The target is a DUF6894 domain-containing protein from Bradyrhizobium, possibly just one domain of it. Its binding site spans a helix, neighboring strands and their loops, mixing nonpolar side chains with many acidic ones. The binder is a 120-residue nanobody (VHH).

Target sequence: MPRYYFDLRDDTGVALDEEGLELASSRAVQAEAAKSVADMARDAIVSAPAAGGRQSMAIDVRDARGPVMQVNFSFAIETFRTPSTSRDH

Starting nanobody: ELQLVESGGGLVQAGGSLTVSCAASGDLSDGYRLGWSRQAPGKERELVAEIKYGRYKSYADTVKGRFTISRDNAKNTLYLQMNSLKPEDTAMYYCAAREFTRHGEIEEHWGQGTQVTVSG

Here is the predicted structure of the unmutated complex.
Amino acid sequence: MPRYYFDLRDDTGVALDEEGLELASSRAVQAEAAKSVADMARDAIVSAPAAGGRQSMAIDVRDARGPVMQVNFSFAIETFRTPSTSRDH
Amino acid sequence: ELQLVESGGGLVQAGGSLTVSCAASGDLSDGYRLGWSRQAPGKERELVAEIKYGRYKSYADTVKGRFTISRDNAKNTLYLQMNSLKPEDTAMYYCAAREFTRHGEIEEHWGQGTQVTVSG
Repeated sequence: MPRYYFDLRDDTGVALDEEGLELASSRAVQAEAAKSVADMARDAIVSAPAAGGRQSMAIDVRDARGPVMQVNFSFAIETFRTPSTSRDH
Repeated sequence: ELQLVESGGGLVQAGGSLTVSCAASGDLSDGYRLGWSRQAPGKERELVAEIKYGRYKSYADTVKGRFTISRDNAKNTLYLQMNSLKPEDTAMYYCAAREFTRHGEIEEHWGQGTQVTVSG
């Protein structure tokens, strides 16, 4: 089976996937990229500052012949009303 | 609660190698960040190596190229292989697991540590 590498890309740089995964189909490659993006996105959204702007991230997929695909994700948090302190009546 | 127990520490000569292990009492597959930190006497604890999202490894600049983090999901065990050890690597080594709670908070679990002493 071919081996694919799923590098993390965000505004601070790139974290290389040195281990990779052996996958048999393009659907399996896309599914793995989707899982990686979801993990990154949850971490970034939970940790985002309240006044933060748009953030962008991606999974760069490569194999022995070079780049295969890139899965992009971006988000912004818009606050319309500051949540109240929970101890007020 | 998840319990983490480190082992494999000891005395080793400079230039030598050592592997430390972290056995977990529960399933580590839910931990989104698994890592090793170290603390030398009188110093702050520093992150040495981390696996994020089950696969993405990162290392402190001071150990890059010498240390390798890995895990065995079947054994619920995290490893740190340390090569080309230096006296500066002498520290108590701690295993950590970080998880998201269902309330969006980060919960940290730490072991009690294993001592690594590098002489020469």

Every structure and binding effect described here is a computational prediction, not a measurement. Numbering runs sequentially along each chain rather than following an antibody scheme, and residues belong to the binder unless labeled as the target's.

The starting design uses all three binding loops, or CDRs. In CDR1, R33 forms a salt bridge with target D43. In CDR2, Y53 lies against target L8, D39, M40 and D43, hydrogen bonding to the last; R55 pairs with target D17 and E32; and Y56 rests on target L8 while hydrogen bonding to the target's S36 and F6 backbone. In CDR3, F100 and T101 meet the helix around target R42. Each step modifies the best design so far, called the baseline.

Step 1, R55F+T101Q, scores below the starting design. Phenylalanine cannot reproduce the salt bridges from R55 to target D17 and E32, a plausible cost. T101 bonded to target R42 through its backbone, which glutamine could in principle also do. The variant cannot be placed reliably on the target, so neither substitution can be singled out, and both are dropped.

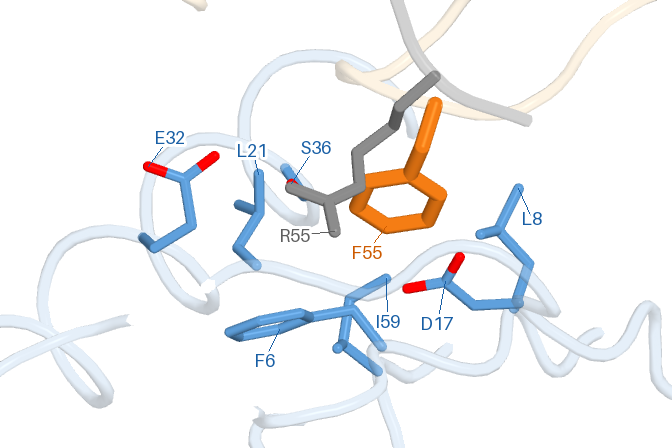
R55F near target D17, L21 and E32, with the old side chain gray, the new one orange and target residues blue. The close-ups each come from a single predicted structure, whose polar contacts are dashed; the discussion ignores those that don't recur across predictions.

Step 2, F100L+G104Y, is predicted to destabilize the complex. F100 lay across target R42, D43 and V46, while G104 only grazed target V46. The pair shrinks a contacting side chain and puts a large ring in place of a flexible glycine, either of which could disturb CDR3. No dependable binding geometry emerges to show which.

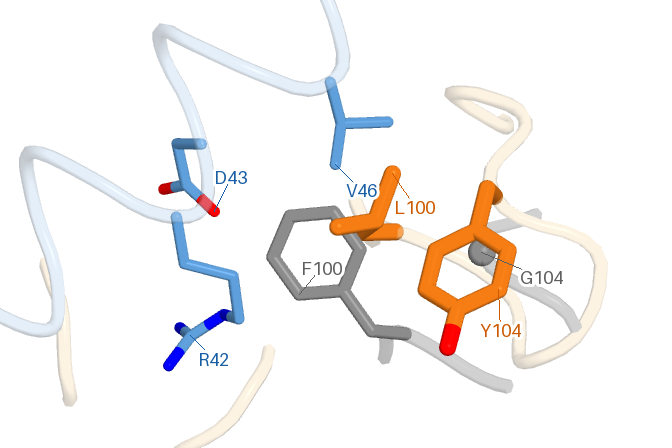
F100L+G104Y beside target R42, D43 and V46.

Step 3, Y32N+R55L+Y56H, scores above the baseline. The nanobody shifts, and N32 hydrogen bonds to target D43, which the tyrosine had hardly reached. L55 trades arginine's salt bridges for packing against target F6, E32 and S36. H56 stays against target L8 and now hydrogen bonds to the backbone of target A15, L16 and D17. Elsewhere, K57 gains a salt bridge to target E19 as R33 loses its own to target D43. The new contacts appear to outweigh the losses, though the credit cannot be divided. All three substitutions carry forward.

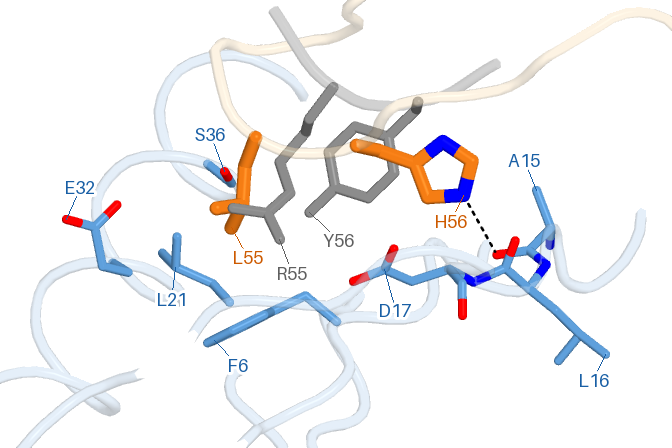
R55L+Y56H among target F6, A15, L16, D17, E32 and S36.

In step 4, Y53H+L55I scores below this new baseline. The shorter H53 keeps contact with target S36, D39 and M40 and hydrogen bonds to target D39, but no longer reaches target L8 or D43. I55 exchanges target S36 for L21. Tyrosine's span from strand to helix may be what is missed, although the altered branching at 55 could contribute.

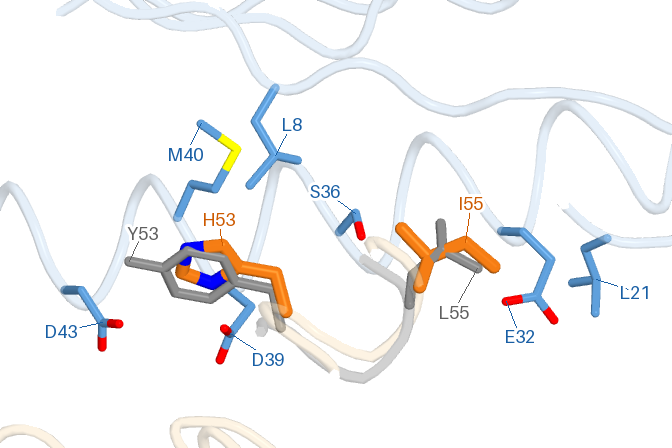
Y53H+L55I with target L8, L21, S36, D39, M40 and D43.

Step 5 tries L55F+G104A, and the predicted effect is destabilizing. F55 meets the same target residues as leucine, and A104 only brushes target V46, so the local contacts explain little. Farther away, hydrogen bonds from N32 to target D43 and from Y59 to target E19 disappear, while R33 regains its salt bridge. The cost may be indirect.

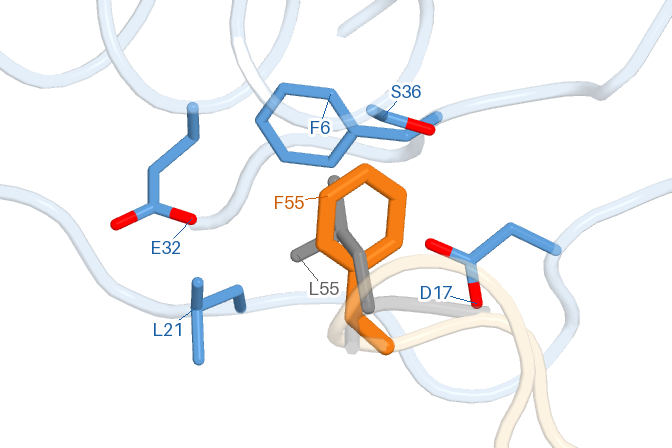
L55F beside target F6, E32 and S36.

With L55R+F100Y, step 6 scores below the baseline. Arginine restores the salt bridges to target D17 and E32, but Y100 loses phenylalanine's contact with target S47. Y53 also lets go of target S36, and Y59 of target E19. Recovering the charge pairs is evidently not enough in this combination, and the step 3 design stands.

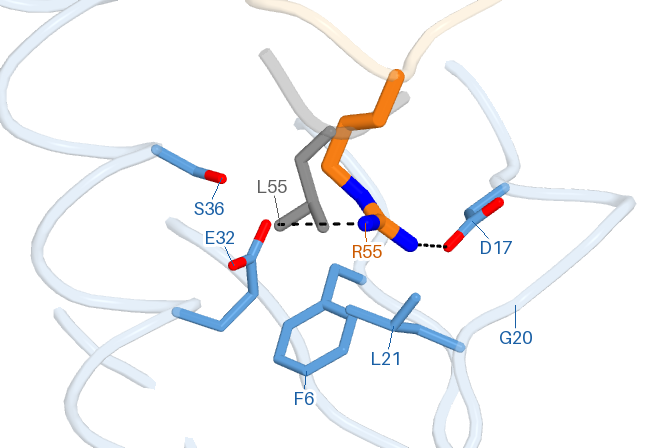
L55R near target F6, D17, L21 and E32.

Step 7, K52R+L55R, is predicted to stabilize the complex. R52, in CDR2, keeps lysine's contact with target L8 and adds a salt bridge to target D10, while R55 again pairs with target D17 and E32. The nanobody repositions: Y53 leaves target S36 and bonds to the backbone of target D39, and K57 gives up target E19 for a backbone-to-backbone hydrogen bond with target L16. Since L55R also appeared in step 6, the difference points to gaining R52, keeping F100, or both. Arginine's longer reach and broad charged tip plausibly suit the acidic loop. Both substitutions join the baseline.

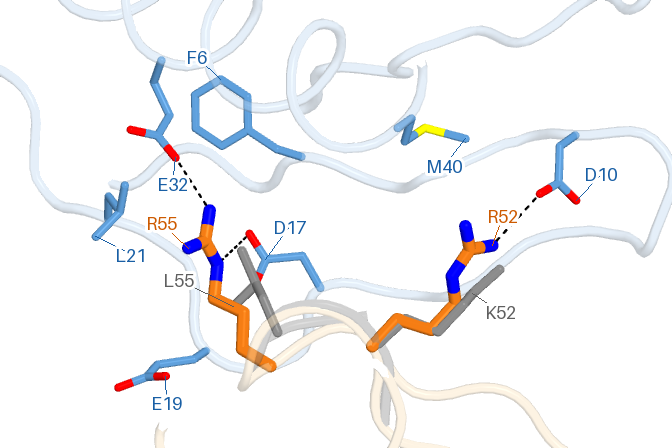
K52R+L55R with target D10, D17, E19 and E32, the old binder laid onto the new pose.

Step 8, N32R+R55T+H56N, scores below the baseline. R32 finds no lasting partner, forfeiting asparagine's bond to target D43. T55 hydrogen bonds to target S36 but cannot form salt bridges, and N56 bonds to the backbone of target F6 and A15. As the binder moves, R52 loses its bridge to target D10 and K57 its bond to target L16. The new neutral contacts seem a poor exchange on so acidic a surface.

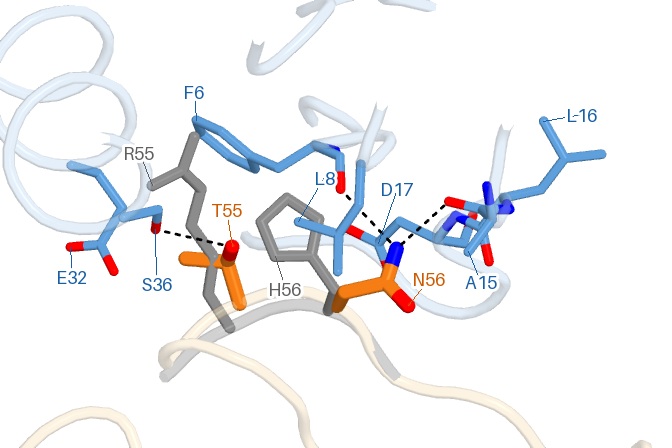
R55T+H56N with target F6, A15, D17, E32 and S36, the old binder superimposed on the new pose.

In step 9, N32S+R52H+S58P is predicted to destabilize the complex strongly. No credible bound arrangement is found, so only the old contacts offer clues. Serine may be too short to reach target D43, and a mostly neutral histidine is a weak replacement opposite target D10. Proline could distort CDR2 where S58 sat against target A15.

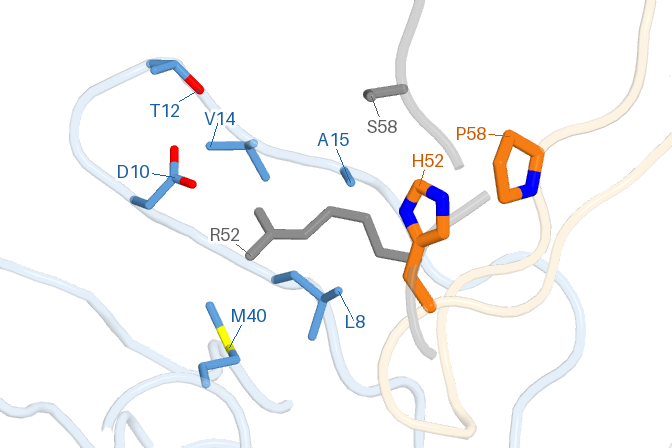
R52H+S58P near target L8, D10 and A15.

Step 10, N32H+H56I, scores far below the baseline. H32 fails to hold target D43. I56 still touches target L8 and D17, but loses target A15 and the hydrogen bond to the target's F6 backbone. The binder shifts, separating R52 from target D10. A branched aliphatic side chain may fit against these strands less well than a flat ring, though the change at 32 could matter as much.

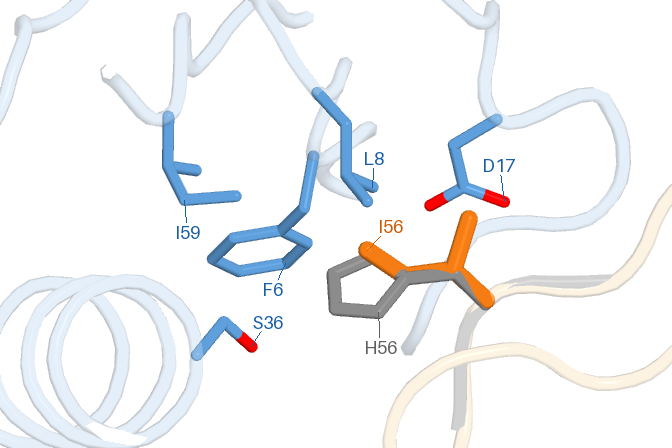
H56I with target F6, L8 and D17, the old binder overlaid on the new pose.

For step 11, H56Y+K57L, the prediction is a large destabilization, and the binding geometry is left uncertain. K57 had a salt bridge to target E18, which leucine cannot make, alongside its backbone bond to target L16. Tyrosine is bulkier than H56 and may not suit the current pose, although the starting design accommodated it.

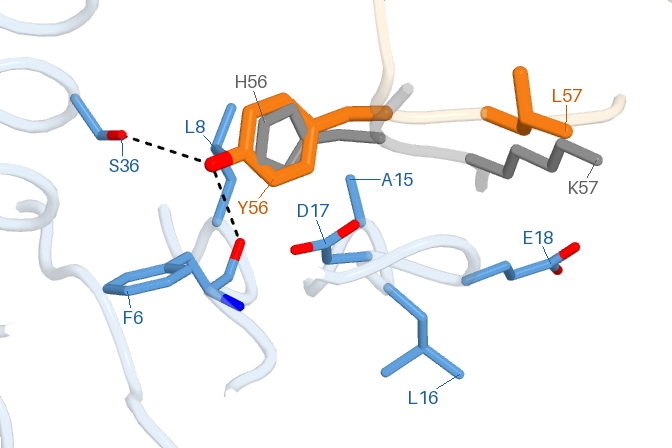
H56Y+K57L beside target F6, L8, L16, D17 and E18.

Step 12, R55E+Y59F, scores far below the baseline. Glutamate puts a negative charge where arginine paired with target D17 and E32, making repulsion a likely cause. Y59 had only a glancing contact with target E18, so its hydroxyl seems the smaller loss. Without a trustworthy model of the complex, this remains an inference.

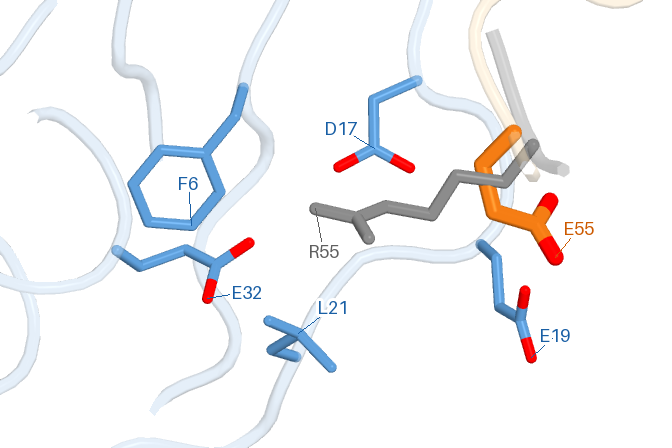
R55E near target D17, E19 and E32, the variant laid onto the earlier design's pose.

R55Q+T101Y, in step 13, is predicted to destabilize the complex severely. Glutamine is polar but uncharged, and T101 had no persistent contact to lose. Again the nanobody finds no well-defined placement. Simply removing the positive charge facing target D17 and E32 may be costly in this baseline, although a bulky tyrosine in CDR3 could also interfere.

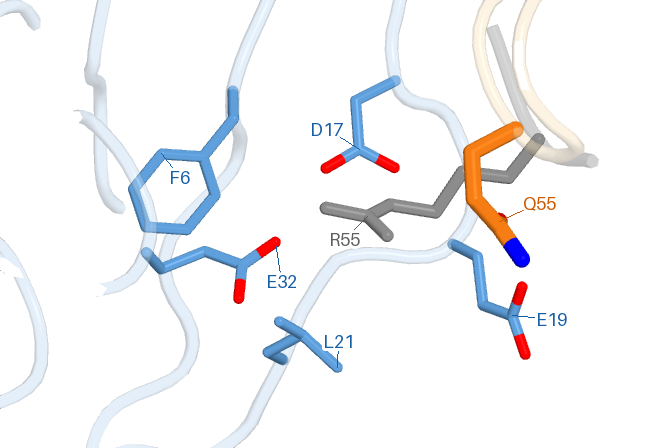
R55Q near target D17, L21 and E32, the variant superimposed on the earlier design's pose.

Step 14, H56F+F100I, scores above the baseline. F56 gives up histidine's hydrogen bond but lies broadly against target F6, L8, A15, L16 and D17. I100 contacts target D43 and V46, whereas the phenylalanine had come to rest on target S47. R55 loses some packing but keeps its salt bridges. A nonpolar ring plausibly suits the largely hydrophobic strand residues, though its effect cannot be separated from that of I100. Both are kept.

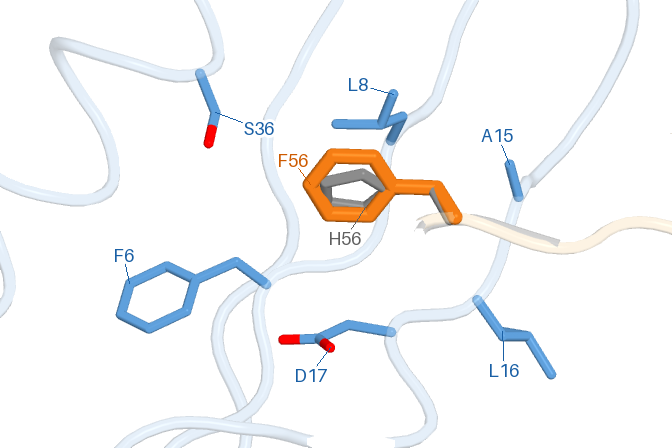
H56F among target F6, L8, A15, L16 and D17.

Step 15, Y53V alone, is predicted to destabilize the complex greatly. Tyrosine reached target L8 and hydrogen bonded to the target's D43 and D39 backbone; the short valine touches only target D39 and M40. Its neighbors change too: F56 leaves target A15 and D17 for target M40 and I59, and K57 loses its backbone bond to target L16. A renewed bridge from R33 to target D43 does not compensate. This isolated substitution suggests that Y53 both grips the helix and helps seat the rest of CDR2.

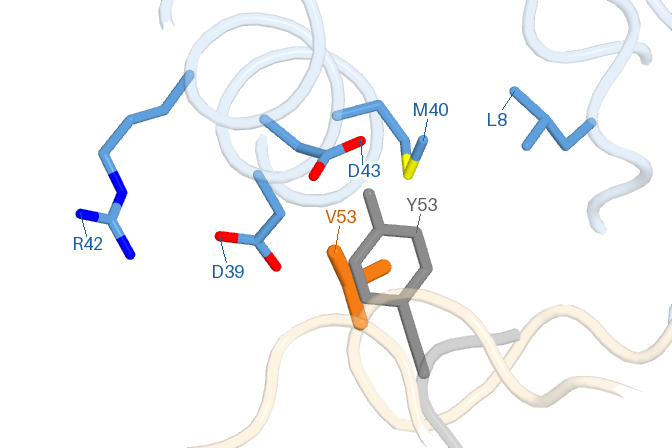
Y53V with target L8, D39, M40 and D43.

Step 16, Y59R, is predicted to stabilize the complex. Where tyrosine merely skimmed target E18, arginine forms a salt bridge, joining K57 at the same acidic loop residue. With no other substitution involved, the gain belongs to R59, most likely through charge complementarity. It enters the baseline.

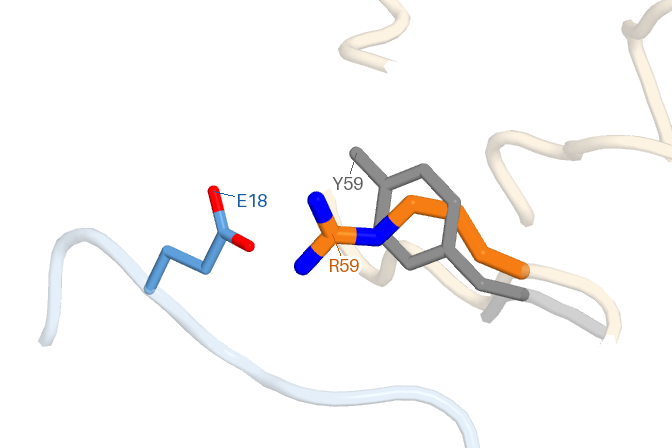
Y59R beside target E18.

Step 17, F56Y+G104D, scores far below the baseline. Y56 touches the same target residues as phenylalanine, D104 gains a salt bridge to target R42, and I106 meets target S47, so the contacts do not explain the drop. Burying a hydroxyl without a partner, or losing glycine's flexibility in CDR3, might be responsible. Neither substitution is kept.

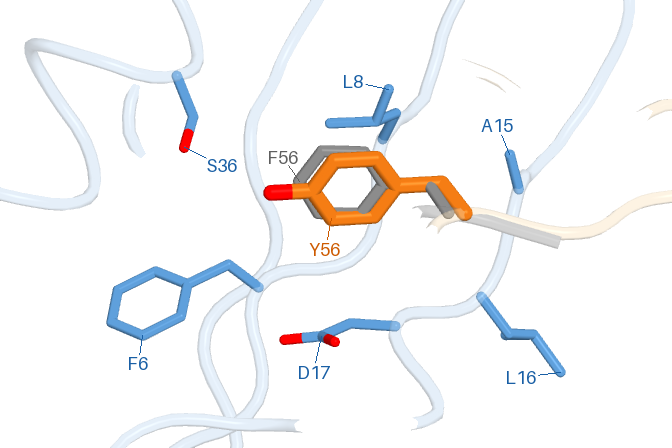
F56Y among target F6, L8, A15, L16 and D17.

The best design overall is the one from step 16, which scores far above the start and has a confidently predicted interface. It carries Y32N+K52R+Y56F+Y59R+F100I, with position 55 back at its original arginine.

Final nanobody: ELQLVESGGGLVQAGGSLTVSCAASGDLSDGNRLGWSRQAPGKERELVAEIRYGRFKSRADTVKGRFTISRDNAKNTLYLQMNSLKPEDTAMYYCAAREITRHGEIEEHWGQGTQVTVSG

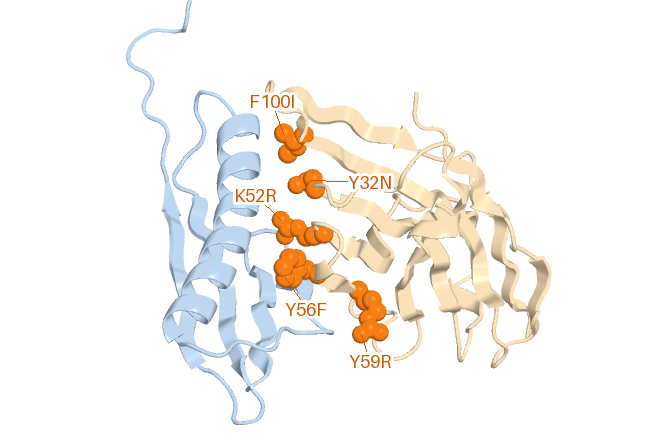
The whole final complex, with the target pale blue, the binder pale orange and side chains that differ from the start as orange spheres.

The predictions favor a binder whose CDR2 carries the interface, with aromatic rings surrounded by positive charges. Position 53 wants tyrosine, which spans from target L8 to the helix and hydrogen bonds there. Position 56 does best in these designs with phenylalanine against the target's strands. Around them, R52 faces target D10, R55 faces target D17 and E32, and K57 and R59 face target E18, while the backbone of K57 pairs with target L16. Asparagine at 32 and isoleucine at 100 support the interface at target D43, though neither was tested alone.

The predictions argue against shrinking 53 to valine and, less directly, against an acid at 55 or removing the basic side chains of CDR2. Leucine at 55 did belong to an improved design in an earlier pose, so that preference depends on context. Proline at 58, a return to tyrosine at 56 and replacements for G104 appear only in lower-scoring combinations, which makes them choices to treat with caution.